Swapping side chains on a nanobody against an HTH cro/C1-type domain-containing protein

Target sequence: MRKKEDKYDFRAFGLAIKEARLKRGLTREQVGALIEIDPRYLTNIENKGQHPSIQVLYDLVSLLHVSVDEFFLPANNLVKSTRRLQIEKYMDSFTDKELSLMETLASGINEARNIED

Starting nanobody, numbered sequentially along its chain: EVQLVESGGGLVQAGDSLRLSCTASGRVLGIKNGAWFRQAPGKEREFVSVINLESGSTDYADSVRGRFSISADSAKNTVYLQMNSLKPEDTAVYYCAVRVVVRSPYTGGDIEQFHWGQGTQVTVSS

In silico complex, binder last:
């Protein structure tokens, strides 16, 4: 039995959209002109937990660089440590060959962890 | 397959003008909307200007209103930013963002995609 309180709550996503829009100096009318939606629809997404269509979701996250992972991946309580952020920064400059090496290392770490079981 | 290429950036002195171009290439059937954003070192990417090609309407950030002008040439799939009376605070990497129309490989119909360019540096010395 599905209840209304079992549906995903878009209010956190909507707030992130609003904050990203404001940081970039955009009005809702300007966003609406760019991605061709009614500014009132955007107001409902930002403030009232309106579920966006898939196309509007794509347009908003692409325009505003809002993380899809933060809102839509299963919760695992990941807190990004300073060390994790520094590693991510190093990888931004890696070539595909260097990233392949990192992938191999990560796979080896995972296998070593599983051996103790 | 869609690529946006910005050009026209460079080093100029305060008071000079520059014209930026952003051309959509690849399997592009047309463009619907264009915008320019800019990012100075250590700052967030901020809105500069937008144009809707169907209605012809334009809008601008307050910091550039009256100095910058956005336009488009739909036949060339190109969006332009004319920047007049440049100031040192206009120094940034300028990015175009364009809503393009492409042929869907799955349905054979038209779909719309939002793309960003790679950026072009504009440096304004005093």
């Amino acid at each position: 039995m599905r209840k209304k309180e079992d549906k995903y709550d878009f209010r956190a996503f909507g707030l992130a959209i609003k904050e990203a829009r404001l940081k970039r100096g955009l009005t809702r009318e300007q966003v609406g002109a760019l991605i061709e939606i009614d500014p009132r629809y955007l107001t409902n997404i930002e403030n009232k937990g309106q579920h966006p269509s898939i196309q509007v979701l794509y347009d908003l996250v692409s325009l505003l660089h809002v993380s899809v992972d933060e809102f839509f991946l299963p919760a695992n309580n990941l807190v990004k440590s300073t060390r994790r952020l520094q590693i991510e920064k190093y990888m931004d400059s890696f070539t595909d060959k260097e990233l392949s090496l990192m992938e191999t290392l990560a796979s080896g770490i995972n296998e070593a962890r599983n051996i103790e079981d | 397959e869609v690529q946006l290429v910005e050009s026209g950036g460079g080093l100029v002195q305060a008071g000079d003008s520059l014209r930026l171009s952003c051309t959509a290439s690849g399997r592009v059937l047309g463009i619907k909307n264009g915008a320019w954003f800019r990012q100075a070192p250590g700052k967030e990417r901020e809105f500069v200007s937008v144009i809707n090609l169907e209605s012809g309407s334009t809008d601008y950030a307050d910091s550039v209103r009256g100095r910058f002008s956005i336009s488009a040439d739909s036949a060339k799939n190109t969006v332009y930013l004319q920047m007049n009376s440049l100031k040192p605070e206009d120094t940034a990497v300028y990015y175009c963002a364009v809503r393009v129309v492409v042929r869907s490989p799955y349905t054979g119909g038209d779909i719309e995609q939002f793309h960003w360019g790679q950026g072009t540096q504009v440096t304004v010395s005093s």

All structures and binding outcomes here are predictions drawn from a modelled interface, not measurements.

1. The binder's Asn33, in CDR1, hydrogen-bonds to the backbone of target Ala33 and rests against target Leu34 and Glu36. Does N33F strengthen or weaken the complex? Result: It is predicted to weaken it. The variant has no reliable placement on the target. Phenylalanine cannot make the side-chain hydrogen bond, and its ring may be too large here.

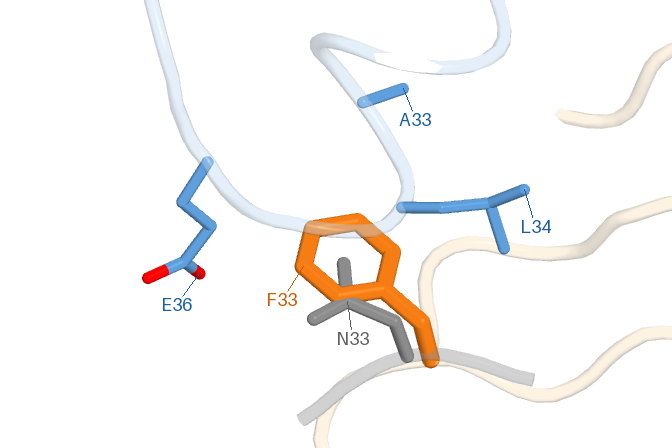
N33F beside target Ala33, Leu34 and Glu36, with the old side chain gray, the new one orange and target residues blue. The close-ups each come from a single predicted structure, whose polar contacts are dashed; the discussion ignores those that don't recur across predictions.

2. The binder's Lys32, also in CDR1, forms a salt bridge with target Glu36. What does K32R+N33M do to binding? Result: It impairs predicted binding, and the pose is uncertain. Arginine keeps the charge while methionine gives up the polar amide, which makes position 33 the likelier cause, though the swaps are not separated.

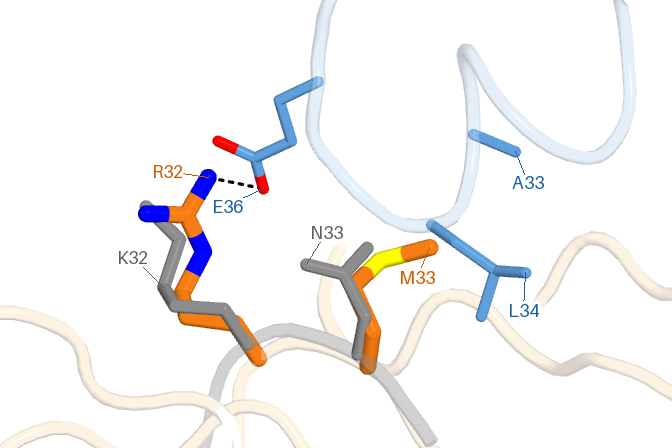
K32R+N33M near target Ala33, Leu34 and Glu36.

3. The binder's Phe114, in CDR3, lies against target Leu34, Ser62 and Leu63, and its backbone hydrogen-bonds to target Tyr58. Is N33E+F114L likely to strengthen binding? Result: No, it is predicted to weaken it. No dependable pose emerges. The new glutamate could repel target Glu36, and leucine may cover the helical surface less well than the ring.

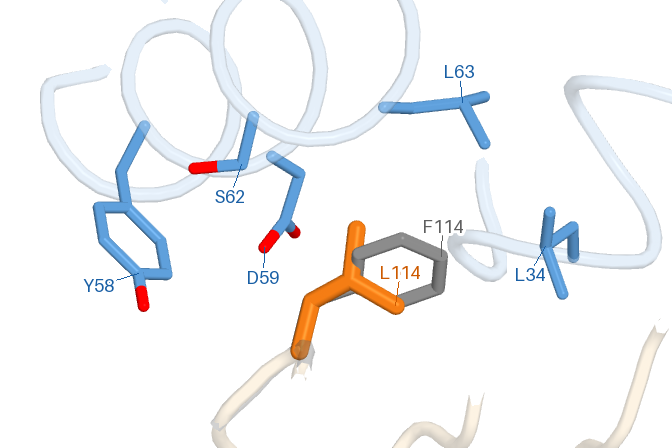
F114L laid onto the earlier design's pose, with target Leu34, Tyr58, Ser62 and Leu63.

4. The binder's Glu112, in CDR3, sits near the like charge of target Glu36. Is E112Y+F114Y, which also adds a hydroxyl to the ring at 114, an upgrade? Result: No, a predicted downgrade. The docking is unclear. Any relief from charge repulsion may be outweighed by bulk at 112 or by a hydroxyl near the target's leucines.

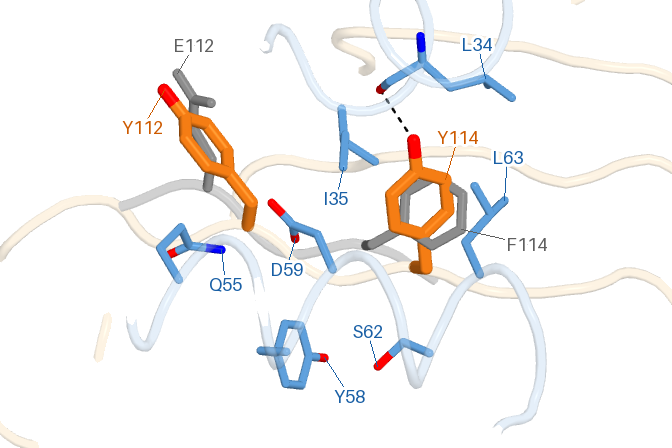
E112Y+F114Y near target Leu34, Gln55, Tyr58 and Leu63.

5. Imagine the current lead, still the starting design, with K32N+F114W, replacing the lysine paired with target Glu36 and the ring against target Leu34 and Leu63. How would its affinity compare? Result: Lower predicted affinity. Without a trustworthy pose, lost charge pairing and crowding by tryptophan are both plausible causes.

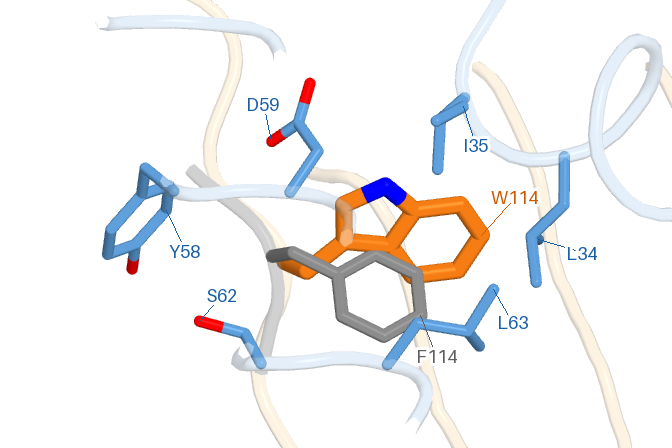
F114W laid onto the earlier design's pose, among target Leu34, Tyr58, Ser62 and Leu63.

6. The binder's Val50, in CDR2, touches target Leu34, while its Lys32 pairs with target Glu36. If K32D+V50S were made, would binding suffer? Result: No, it is predicted to hold about steady, and the current lead stays. The pose is doubtful, and the contacts do not explain why a charge reversal and a more polar side chain cost so little.

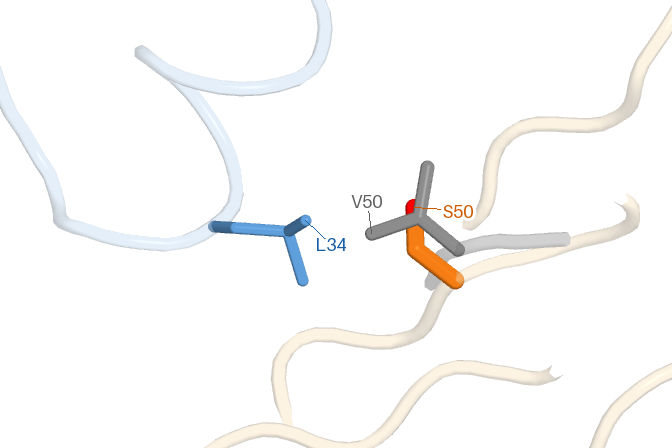
V50S beside target Leu34.

7. The binder's Arg99, in CDR3, forms a salt bridge with target Asp59. Does R99W+F114Q, which also replaces the ring against the target's leucines, strengthen or weaken the complex? Result: It weakens the modelled complex, leaving no settled pose. Tryptophan cannot pair with the acid, and glutamine is polar for a leucine patch, so either could be responsible.

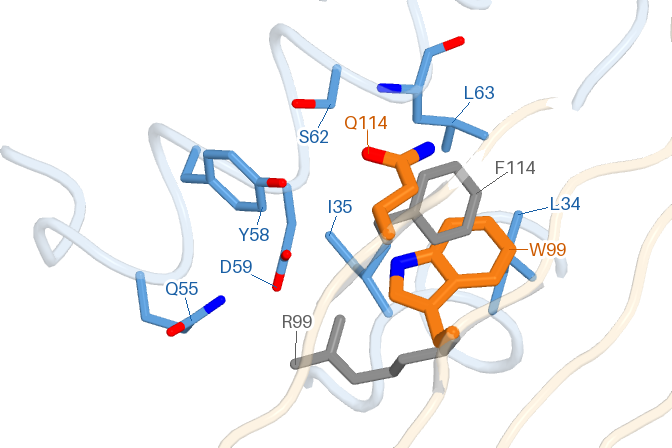
R99W+F114Q laid onto the earlier design's pose, near target Leu34, Asp59 and Leu63.

8. The binder's Gly34, in CDR1, only grazes target Leu34, which its Phe114 also contacts. What does G34F+F114V do to binding? Result: It impairs predicted binding. The placement is unreliable. A ring may not fit where glycine sat, but this pair alone cannot show which swap is costly.

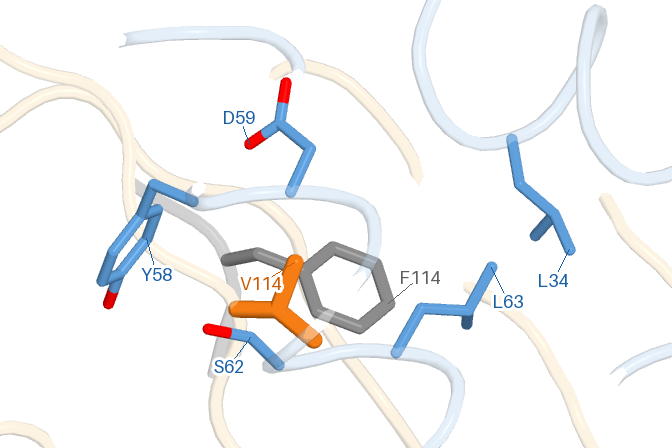
F114V with target Leu34, Tyr58, Ser62 and Leu63.

9. In the binder's CDR3, Arg99 pairs with target Asp59, while Tyr106 has no lasting target contact. Is R99K+Y106L likely to strengthen binding? Result: Yes, the prediction improves, and this becomes the current lead. Lys99 keeps the salt bridge and adds a hydrogen bond to the backbone of target Ile35. The binder's Asn33 shifts its backbone partner from target Ala33 to Leu34. Leu106 makes no regular contact, so the slimmer cation at 99 is the likelier contributor, although it is not tested alone.

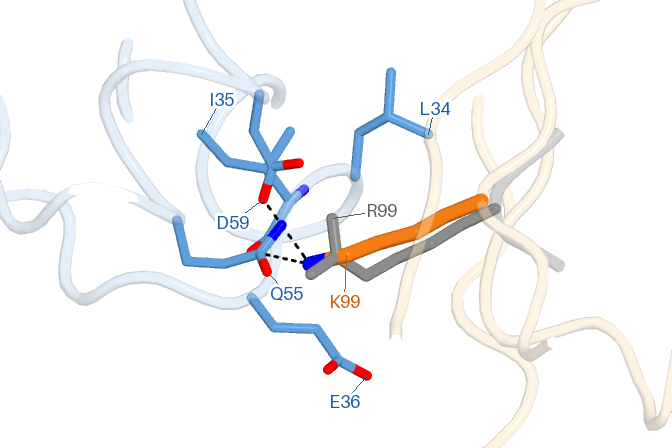
R99K among target Leu34, Ile35, Glu36 and Asp59.

10. Target Glu36 attracts the binder's Lys32 and lies close to the like-charged Glu54 of its CDR2. Is K32D+E54Y an upgrade? Result: No, a predicted downgrade with an uncertain pose. One acid near Glu36 goes, but another replaces the salt bridge. Since K32D was tolerated in trial 6, with a different partner and lead, it cannot simply take the blame.

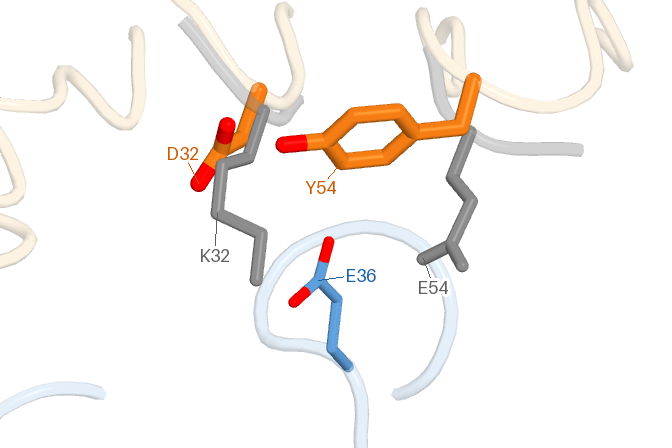
K32D+E54Y around target Glu36.

11. The binder's Lys99 engages target Ile35 and Asp59, and its Glu112 lies near target Glu36. How would the affinity of a K99Q+E112W version compare with the current lead's? Result: Much lower predicted affinity, and no credible pose. Glutamine cannot form the salt bridge, a probable cost, and the bulky tryptophan may add to it.

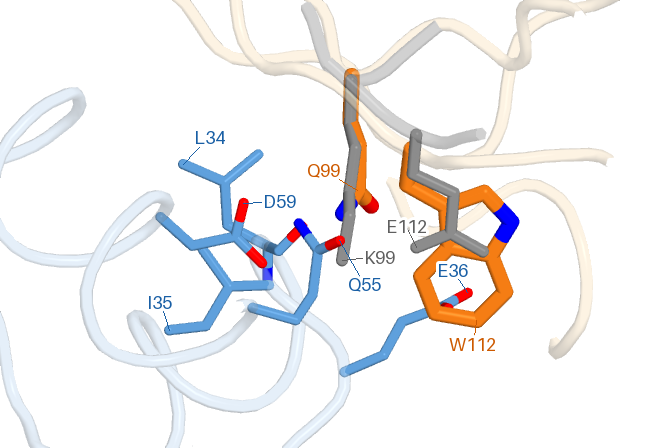
K99Q+E112W laid onto the earlier design's pose, near target Ile35, Glu36, Gln55 and Asp59.

12. The binder's Asn33 now hydrogen-bonds to the backbone of target Leu34 and touches both Leu34 and Glu36. If N33S were made, would binding suffer? Result: No, predicted binding improves greatly, and the swap joins the current lead. Ser33 keeps the hydrogen bond and packing with Leu34 but no longer presses on Glu36, while the binder's Phe114 gains packing with target Tyr58. A smaller polar group probably lets the surfaces settle together better.

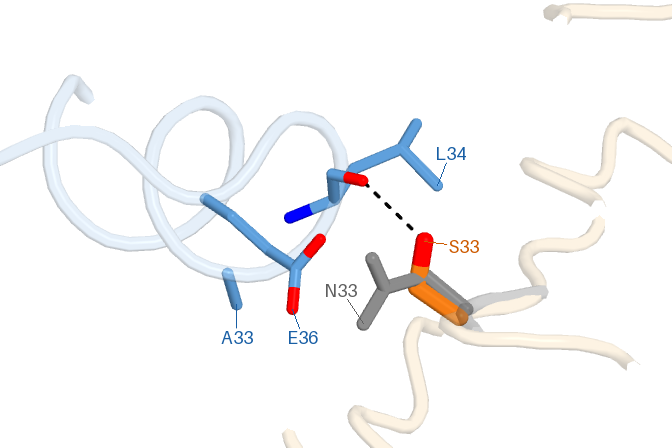
N33S beside target Ala33, Leu34 and Glu36.

13. The binder's Ser57, in CDR2, has no consistent target contact, while its Phe114 meets target Leu34, Tyr58, Ser62 and Leu63. Does S57T+F114V strengthen or weaken the complex? Result: It strengthens the modelled complex, and both swaps enter the current lead. Thr57 just brushes target Ala33, and Val114 nestles against target Asp59 and Leu63. The binder's Lys99 now leans on target Ile35, its Gln113 meets target Tyr58, and its Glu112 backbone bonds to target Gln55, though its Phe37 leaves target Leu34. Valine may let CDR3 sit closer, but neither swap is isolated. F114V also appeared in trial 8, so that loss may reflect G34F or the earlier background.

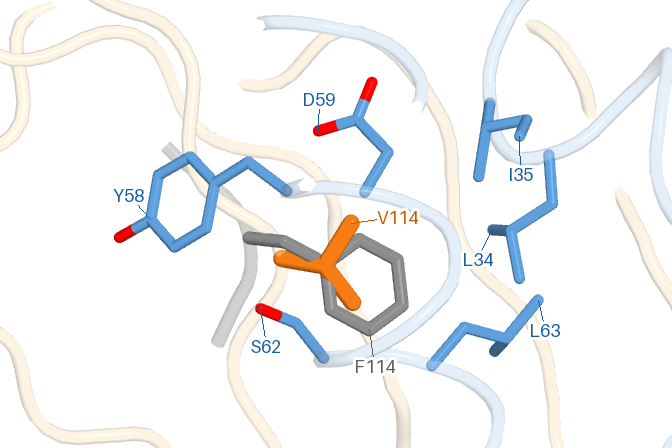
F114V among target Leu34, Ile35, Tyr58, Asp59 and Leu63.

14. The binder's own Asp59, in CDR2, lies against target Gln30 and hydrogen-bonds to it. What does D59G do to binding? Result: It severely impairs predicted binding. Gly59 has no stable target contact. Losing the polar link probably explains the drop, and glycine may also loosen the binder's backbone.

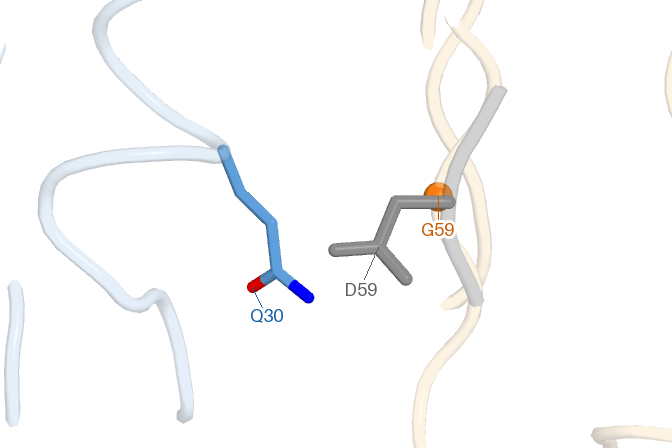
The binder's D59G beside target Gln30.

15. The binder's Ser33 touches target Leu34 and bonds to its backbone. Is S33Y likely to strengthen binding? Result: No, it is predicted to weaken it sharply, with no convincing pose. Tyrosine retains a hydroxyl but holds it at the far end of a ring. Together with N33F and N33S, this suggests a cramped site.

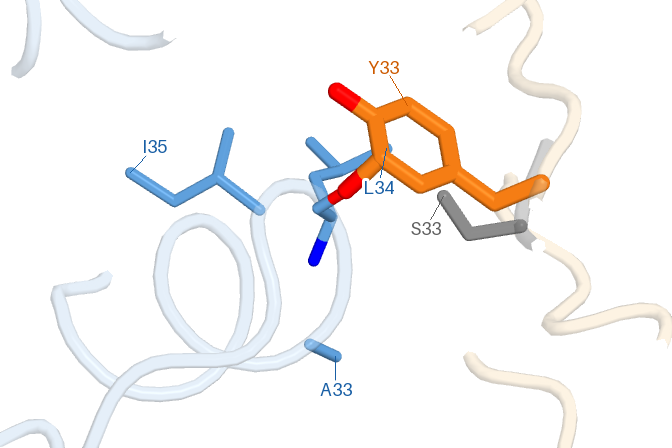
S33Y near target Ala33, Leu34 and Ile35.

16. The binder's Thr57 makes only glancing contact with target Ala33. Is T57I an upgrade? Result: No, more of a predicted sidegrade, so threonine stays. Ile57 skims the same residue, suggesting that this edge position cares little whether its side chain is polar or greasy.

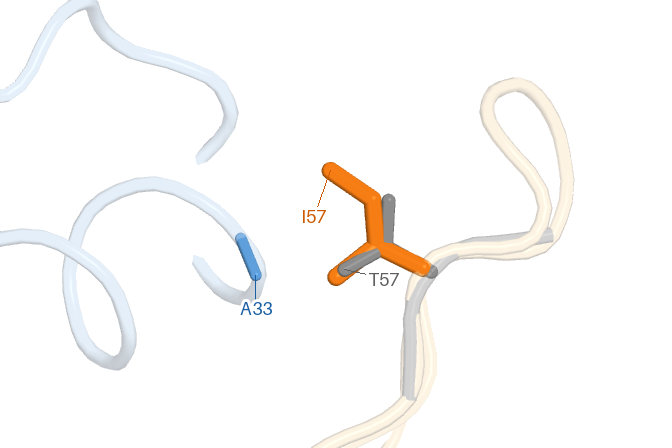
T57I beside target Ala33.

17. The binder's Val114 sits against target Asp59 and Leu63. How would the affinity of a V114N version compare with the current lead's? Result: Lower predicted affinity. Asn114 touches target Tyr58 and Leu63, hydrogen-bonds to target Asp59 and Ser62, and bonds through its backbone to Tyr58. The binder's Asn52 also gains a bond to target Glu36. However, its Lys99 loses the target Ile35 backbone bond and a salt bridge to Glu36, and its Glu112 loses the bond to target Gln55. The new polar contacts apparently do not repay that disruption.

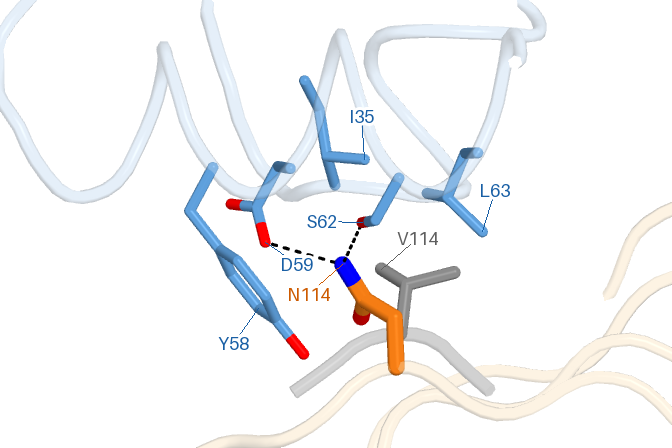
V114N among target Tyr58, Asp59, Ser62 and Leu63.

18. The binder's Lys99 rests on target Ile35, bonds to its backbone, and forms salt bridges with target Glu36 and Asp59. If K99N were made, would binding suffer? Result: Yes, predicted binding suffers heavily. Asn99 bonds only to the backbone of target Leu34. The binder's Asn52 gains contact with target Ala33, but its Val114 comes away from target Asp59 and Leu63. A short, neutral side chain seems unable to link the acids and hold CDR3 in place.

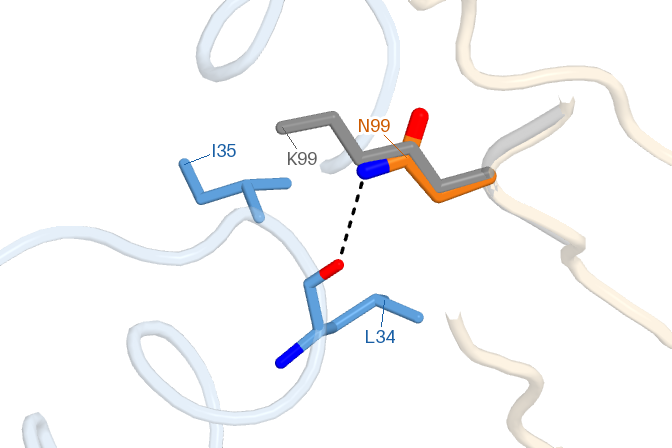
K99N near target Leu34 and Ile35, with the old binder laid onto the new pose.

The best design is the lead from trial 13, carrying N33S+S57T+R99K+Y106L+F114V. It has a confidently modelled interface and is predicted to bind far better than the start.

Final sequence: EVQLVESGGGLVQAGDSLRLSCTASGRVLGIKSGAWFRQAPGKEREFVSVINLESGTTDYADSVRGRFSISADSAKNTVYLQMNSLKPEDTAVYYCAVKVVVRSPLTGGDIEQVHWGQGTQVTVSS

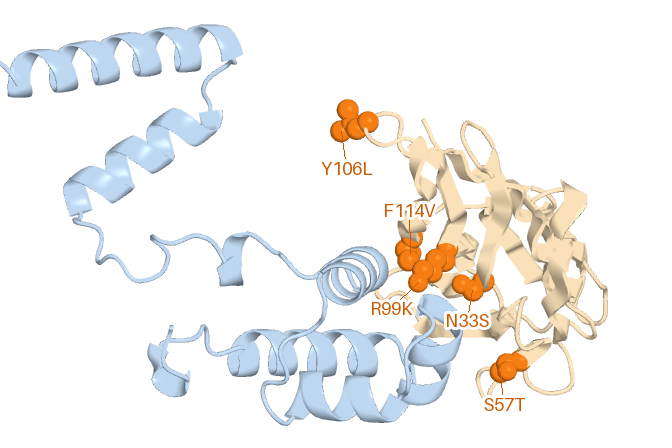
The final complex, with the target pale blue, the binder pale orange and side chains that differ from the start as orange spheres.

For this target, the predictions favor a small polar side chain at binder position 33, bonding to the backbone of target Leu34, and lysine at 99, reaching target Ile35, Glu36 and Asp59. They favor keeping the binder's Asp59 against target Gln30. At 114, compact, nonpolar valine beside target Leu63 does better than asparagine, while position 57 accepts threonine or isoleucine.

The modelled interface also rests on untested binder residues. Ala35 meets target Leu34, and the framework aromatics Phe37, Phe47 and Trp116 together cover target Leu26, Gln30, Leu63 and His65. The binder's Lys32 pairs with target Glu36 and its Val50 touches Leu34, though the need for them is less clear.

The predictions argue against rings at binder position 33, neutral residues at 99, glycine at 59, and new hydrogen bonds that come at the expense of Lys99's contacts.